# Exploring a minibinder interface through substitutions

The target is a carboxypeptidase regulatory-like domain-containing protein from a Planctomycetota bacterium, possibly just one domain of it.

Target sequence: MRSRLAPVASVLAACLLLTGCQRIANVSGTVRVDGKPAKGLIVVFDPQATDAPRGVATTEGDGRYTVRRLGPGAKSGVPIGSYAVKVMADADNPASPKVPASYASGSALSFEVKGGGNTFDIDISNK

The binder is an 80-residue minibinder that starts as: NNLSIEELKEEVEKAYKKVMKMQKELFKEKPEMEEKIKDAANARLAEIRYAKKNGGTKKEYEDALASAKEMKEILEEAAQ

Modelled complex:
């Protein structure tokens, strides 16, 4: 009985270690400006959690973006948690459309990243 | 943390020059690295450039400095 319980204790310790690991989830989406897919925009996911890495992406020609987190090798995804989201024009990219300040420094956008695949489509109006 | 907005702006300018020089040196020595780090590097450079051109808040400059630090780390690892 006691020797069989030792494996149970090992499993419990492993479970505690796993519950302490930050899960990473993929995040993607499409940015549209005035109804059209927008290339050359920067999307930033600022974590609410202390010590979580920031997520950053650039939109492609079809307006799609895939978030990568800080770290070597430009790893895909970000930890599960709540993020403030902002969208910025790239000042040196002539293809980058204008974005109102209400989506950049004054952004009220947020997104909760959950386990599995996450899609966050962003619609921007310059009106 | 105690830097004024004007001091942060100056730090962003310096950091941008440094990471651009580091990237140029890296791609000269390891041309294959340009494609490998492209997406992560471009997004961080764009955030720094945004702050240089449009900055006006302490947070914007602080975010740009964080991106410059991230860029430096990416370039240093790729150079190994």
């Amino acid at each position: 009985m006691r020797s069989r319980l030792a494996p149970v204790a090992s499993v419990l310790a492993a479970c505690l270690l796993l519950t302490g690991c930050q899960r990473i989830a993929n995040v993607s989406g499409t940015v549209r400006v005035d109804g059209k897919p927008a290339k050359g925009l920067i999307v930033v996911f600022d974590p609410q959690a202390t010590d979580a890495p920031r997520g950053v992406a650039t939109t492609e020609g079809d307006g799609r973006y895939t978030v990568r987190r800080l770290g070597p090798g430009a790893k895909s995804g970000v930890p599960i948690g709540s993020y403030a989201v902002k969208v910025m024009a790239d000042a040196d990219n002539p293809a980058s459309p204008k974005v109102p300040a209400s989506y950049a420094s004054g952004s009220a956008l947020s997104f909760e990243v959950k386990g599995g695949g996450n899609t966050f489509d962003i619609d921007i109006s310059n009106k | 943390n105690n830097l004024s907005i004007e001091e942060l702006k100056e730090e962003v300018e310096k950091a941008y020059k440094k990471v651009m020089k580091m990237q140029k040196e890296l791609f000269k020595e390891k041309p294959e690295m340009e494609e490998k780090i492209k997406d992560a590097a471009n997004a961080r450079l764009a955030e720094i450039r945004y702050a240089k051109k449009n900055g006006g808040t302490k947070k914007e400059y602080e975010d740009a400095l964080a991106s410059a630090k991230e860029m430096k780390e990416i370039l240093e690892e790729a150079a190994q």

The target's site is mostly strands and loops, mixing hydrophobic residues (Ile42, Val56, Leu70, Met88) with charged ones (Asp46, Arg54, Lys86, Asp90, Asp92). The binder faces it with helices 2 and 3.

All structures and binding outcomes here come from computation, not from measurement. Each candidate is built on the working design, the best so far, and compared with it.

## D63H, S67W and E70Q

What do three simultaneous substitutions in helix 3 do?

Result: The candidate is predicted to bind far more weakly. In the starting binder, Asp63 forms a salt bridge with target Lys86, while Ser67 and Glu70 both engage target Arg54. The variant cannot be placed reliably. Disrupting that polar network is a plausible cause, but no single substitution can be blamed.

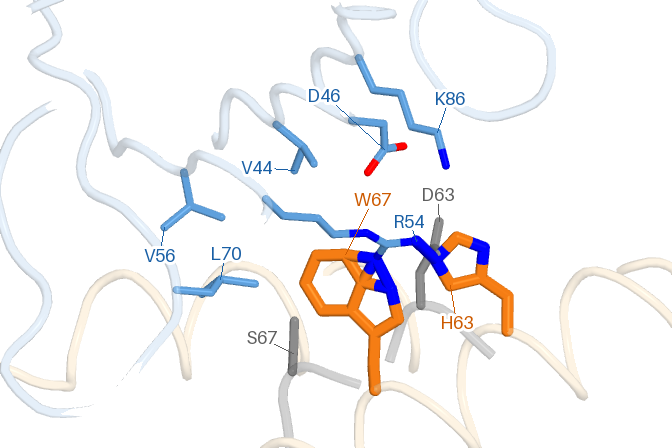
S67W and D63H near target Asp46, Arg54 and Lys86, with old side chains gray, new ones orange and target residues blue. Each close-up shows one of several predicted models, with close polar atoms joined by dashes; a bond that most other predictions lack is treated as absent in the text.

## R49Y

How does tyrosine fare in place of Arg49 on helix 2?

Result: The modelled interaction gets weaker. Arginine pairs with target Asp90 and Asp92, and with tyrosine the binding geometry is uncertain. This acidic loop probably prefers a positive charge to a neutral ring.

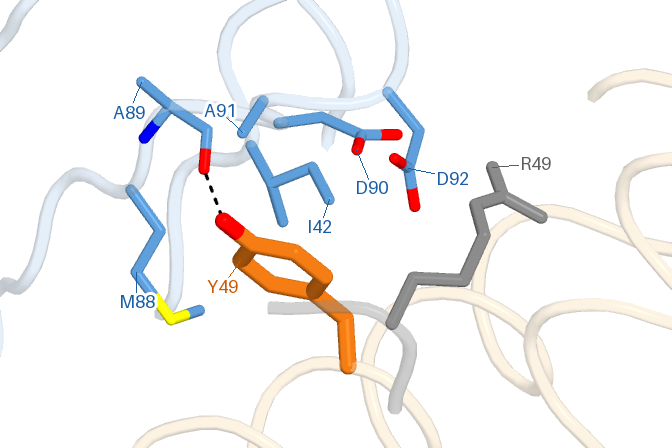
R49Y beside target Asp90, Ala91 and Asp92.

## A46K

What happens when Ala46 on helix 2 becomes lysine?

Result: A46K is predicted to stabilize the complex and enters the working design. Lysine keeps alanine's contacts with target Ile42 and Asp90 and adds a salt bridge to Asp90, which binder Arg49 gives up. Binder Lys53 also gains a hydrogen bond to the backbone of target Ala91. Lysine's hydrocarbon stem and charged tip seem to suit this mixed surface.

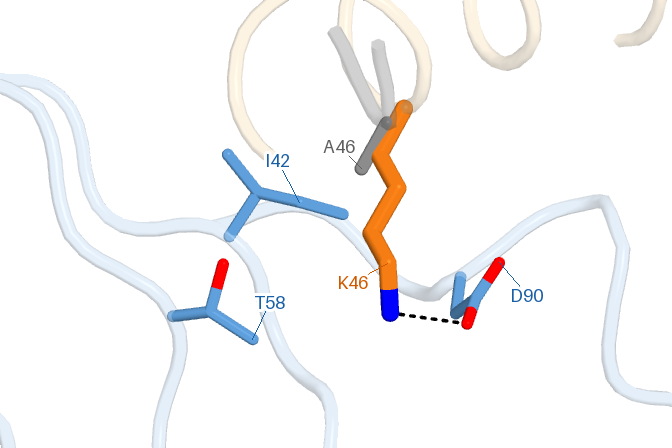
A46K with target Ile42, Thr58 and Asp90.

## Y50M

What if methionine replaces Tyr50 on helix 2?

Result: This is a much poorer predicted binder. Tyrosine rests against target Met88, whereas the methionine variant finds no dependable placement. A flexible chain may be unable to replace the ring's broad, rigid surface.

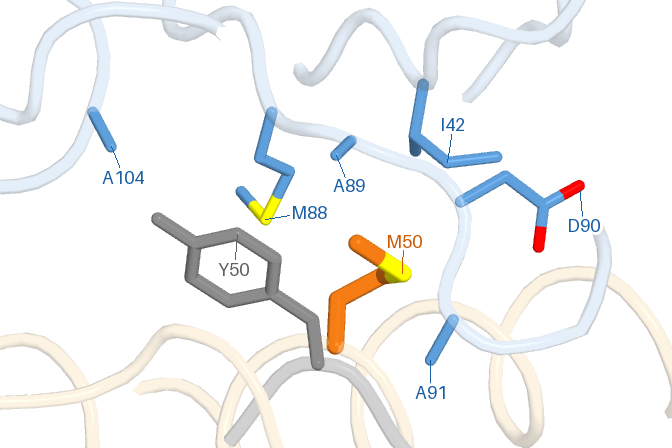
Y50M near target Met88, Ala91 and Ala104.

## K46L

How does leucine compare with the binder's new Lys46?

Result: The predicted effect is strongly negative. Leucine cannot form lysine's salt bridge with target Asp90, and the variant's position on the target is unclear. Since alanine is tolerated here, the trouble may include putting nonpolar bulk beside a carboxylate.

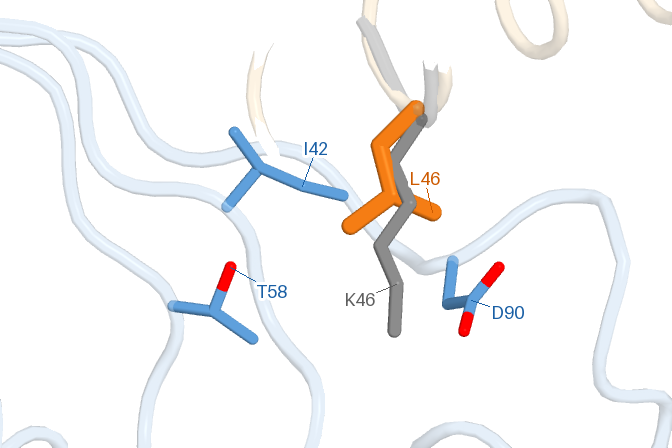
K46L, laid onto the earlier design's pose, with target Ile42, Thr58 and Asp90.

## K59H

What does histidine do in place of Lys59 on helix 3?

Result: The candidate is predicted to bind more weakly. Lysine forms a salt bridge with target Asp46, while histidine only grazes target Ser105. Shorter and mostly neutral, histidine probably cannot sustain the charge pair.

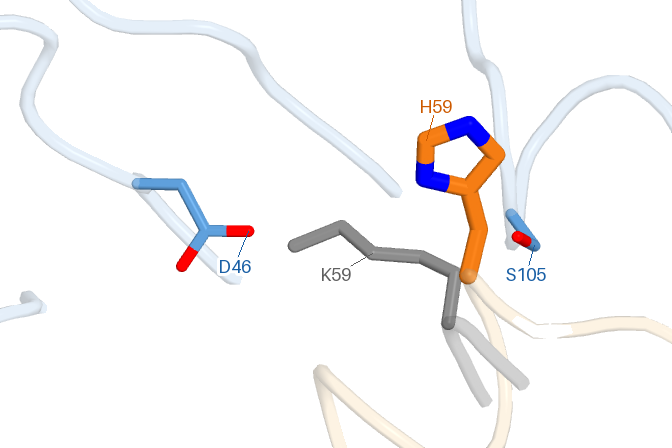
K59H with target Asp46 and Ser105.

## A41L

What follows from enlarging Ala41 on helix 2 to leucine?

Result: The modelled interaction gets stronger, and A41L is kept. Neither residue touches the target consistently, so contacts do not explain the gain. An effect on the binder's own packing is one possibility.

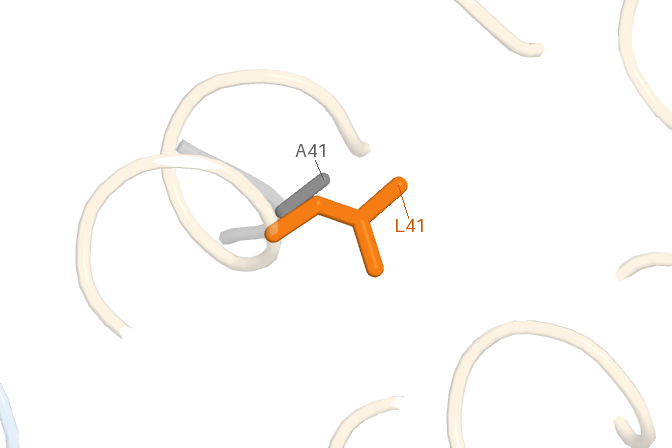
A41L, with no target residue close enough to be drawn.

## R44M

How does methionine fare in place of Arg44 on helix 2?

Result: R44M is predicted to destabilize the complex. Arginine brushes target Arg54, Val56, Arg69 and Leu70, but methionine makes no lasting contact. Elsewhere, binder Tyr50 loses touch with target Ala104, while new contacts appear, including a salt bridge from binder Asp39 to target Arg68. These mixed shifts offer no clear explanation.

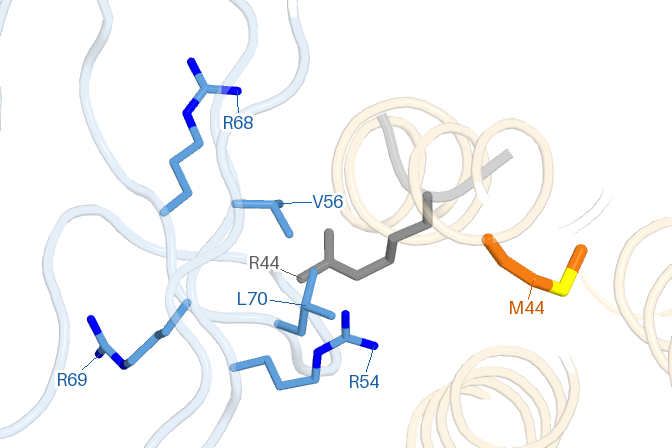
R44M near target Arg54, Val56, Arg69 and Leu70.

## D63K

What does reversing the charge of Asp63 on helix 3 do?

Result: The modelled interaction gets far weaker. Aspartate sits near the like charge of target Asp46, but also pairs with target Lys86. No reliable bound arrangement emerges with lysine, suggesting that the pairing matters more than relieving the repulsion.

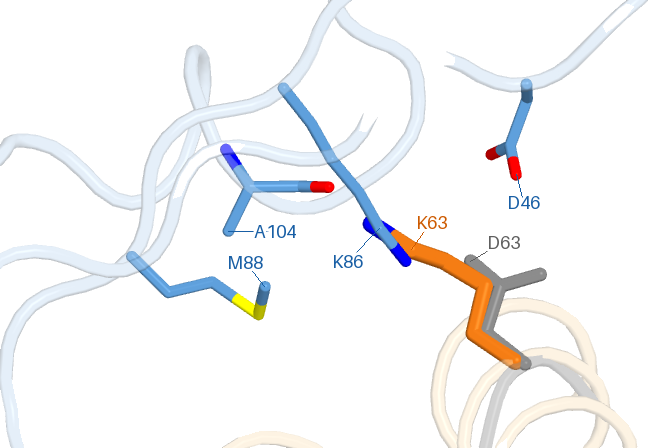
D63K, laid onto the earlier design's pose, with target Asp46 and Lys86.

## A43Q

What if Ala43 on helix 2 becomes glutamine?

Result: The candidate is a far poorer predicted binder. Alanine lightly touches target Ile42, Val56 and Thr58, and with glutamine the complex is poorly defined. The spot may be too cramped for a longer, polar side chain.

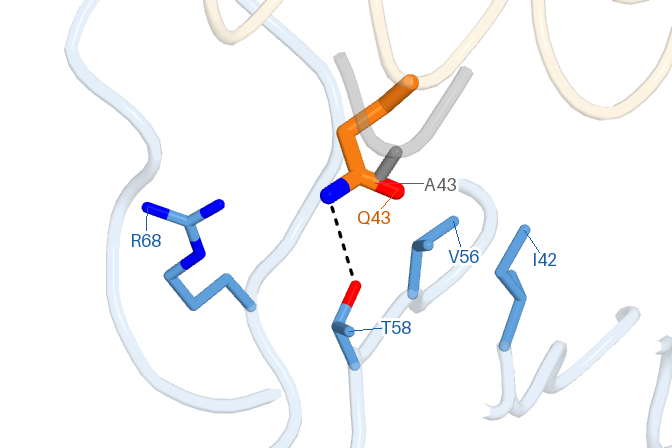
A43Q with target Ile42, Val56 and Thr58.

## D39E, A51H and E60D

How do two substitutions in helix 2 combine with one in helix 3?

Result: The candidate is predicted to bind more tightly, and all three join the working design. Binder Asp39 and Ala51 have no steady target contacts beforehand. Now Glu39 lies near the like charge of target Glu60, and His51 skims target Lys86, Met88 and Ala104. Binder Asp60 keeps glutamate's contact with target Ser105 and adds a hydrogen bond to it. That bond may help, but no substitution is tested alone.

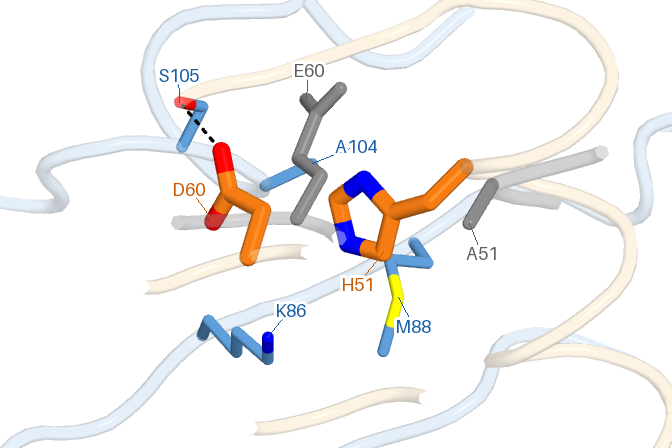
E60D and A51H with target Lys86, Met88, Ala104 and Ser105.

## R44K

How does lysine compare with the binder's Arg44?

Result: The predicted effect is large and negative. Both side chains lie against target Val56, and binder Ala40 and Ala43 even gain contacts, so the contacts leave the drop unexplained. Taken with R44M, it suggests that arginine offers something beyond charge or length.

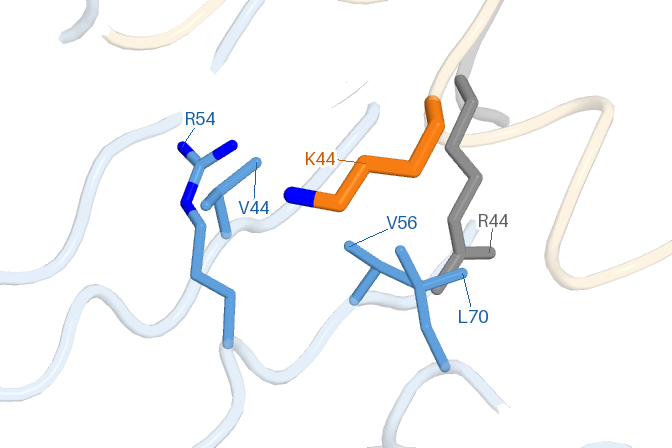
R44K near target Arg54, Val56 and Leu70.

## L45A

What comes of trimming Leu45 on helix 2 to alanine?

Result: This is a better predicted binder, so L45A is carried forward. Neither side chain has a lasting target contact, but binder Arg49 now settles against target Asp92. The benefit may therefore be indirect.

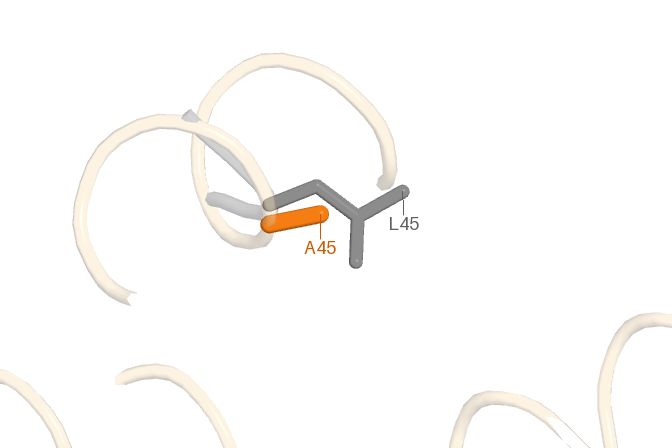
L45A, with no target residue near enough to show.

## I74K

What happens when Ile74 on helix 3 becomes lysine?

Result: I74K is predicted to destabilize the complex greatly. Both residues contact target Leu70, which binder Arg44 now also reaches. However, salt bridges disappear between binder Glu47 and target Lys86, and between binder Glu70 and target Arg54. Binder Tyr50 also loses target Ala91. A charge at this hydrophobic contact may unsettle the wider interface.

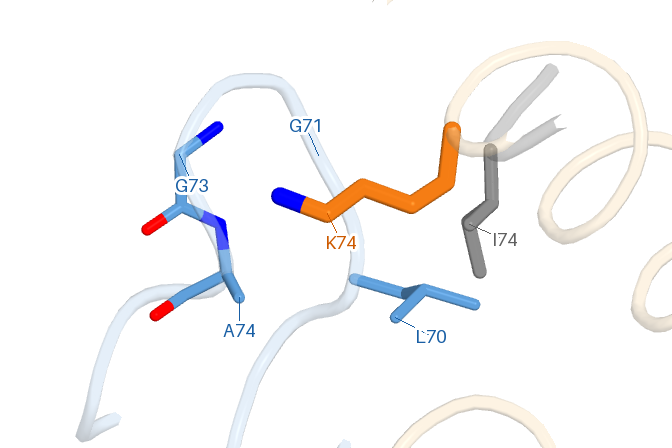
I74K beside target Leu70, Gly71, Gly73 and Ala74.

## D63K revisited

How does this charge reversal fare in the updated working design?

Result: The candidate is predicted to bind more weakly, though the drop is smaller than before. Lysine touches target Asp46 but gives up aspartate's salt bridge to target Lys86, and binder Lys59 loses its own bridge to Asp46. The lost pairings probably outweigh the new contact.

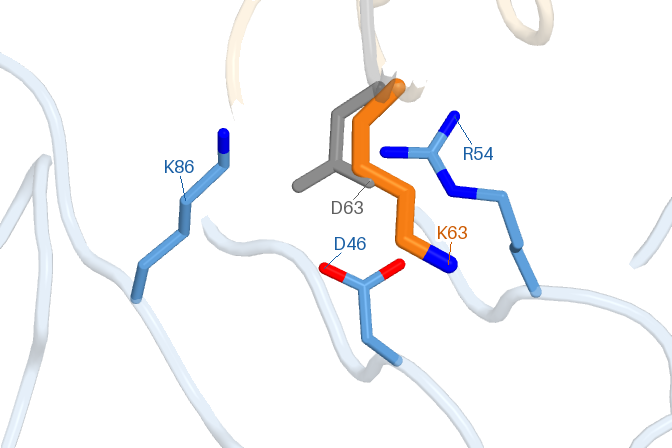
D63K with target Asp46, Arg54 and Lys86.

## E47Q

What does swapping Glu47 on helix 2 for glutamine do?

Result: The modelled interaction gets weaker. Glutamate forms salt bridges with target Arg54 and Lys86 and leans on Met88. Glutamine keeps the Met88 contact, but a hydrogen bond to Arg54 replaces the bridges. The shapes are similar, so charge is the likely difference.

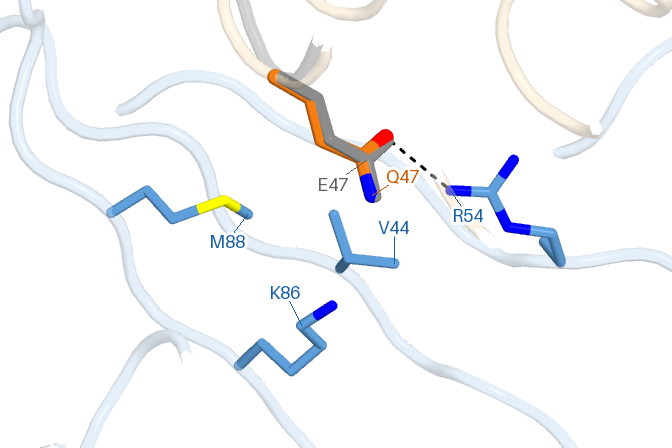
E47Q with target Arg54, Lys86 and Met88.

## A40I

What if isoleucine replaces Ala40 on helix 2?

Result: The predicted effect is negative. Alanine only just reaches target Ala74, while isoleucine sits firmly against it. That does not explain the loss, though a branched side chain might crowd the target's loop or suit the binder's helix less well.

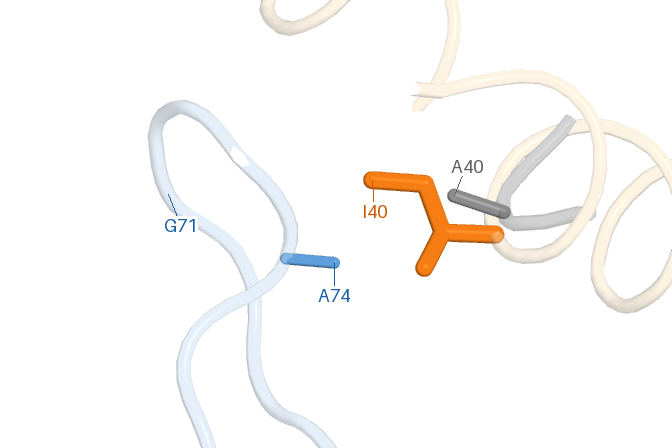
A40I near target Gly71 and Ala74.

## The final design

The best design carries D39E, A41L, L45A, A46K, A51H and E60D. It is predicted to bind far more tightly than the start, with a confidently modelled interface.

Final sequence: NNLSIEELKEEVEKAYKKVMKMQKELFKEKPEMEEKIKEALNARAKEIRYHKKNGGTKKDYEDALASAKEMKEILEEAAQ

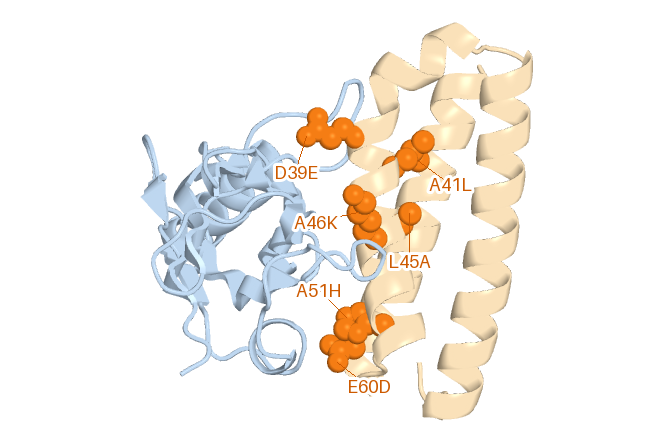
The final complex, with the target pale blue, the binder pale orange and side chains that differ from the start as orange spheres.

## What this target wants from a binder

The predictions favor matching charges patch by patch. The target's Asp90 and Asp92 loop suits long, positive side chains, supplied by binder Lys46, Arg49 and Lys53, while target Asp46 pairs with binder Lys59. Target Arg54 and Lys86 call for acidic partners, here binder Glu47, Asp60, Asp63 and Glu70, supported by a hydrogen bond from Ser67. Of those acids, only Glu47 and Asp63 are tested individually.

Around these charges, the models prefer a binder with an aromatic ring at position 50 against target Met88, a hydrophobic residue at 74 against target Leu70, and arginine at 44 beside target Val56. Small side chains are favored at binder positions 40 and 43. Binder Leu41 and Ala45 also improve the prediction without steady target contacts.

The predictions argue against neutralizing or reversing the paired charges, enlarging binder Ala40 or Ala43, putting lysine at position 74, or assuming that lysine can stand in for arginine at position 44.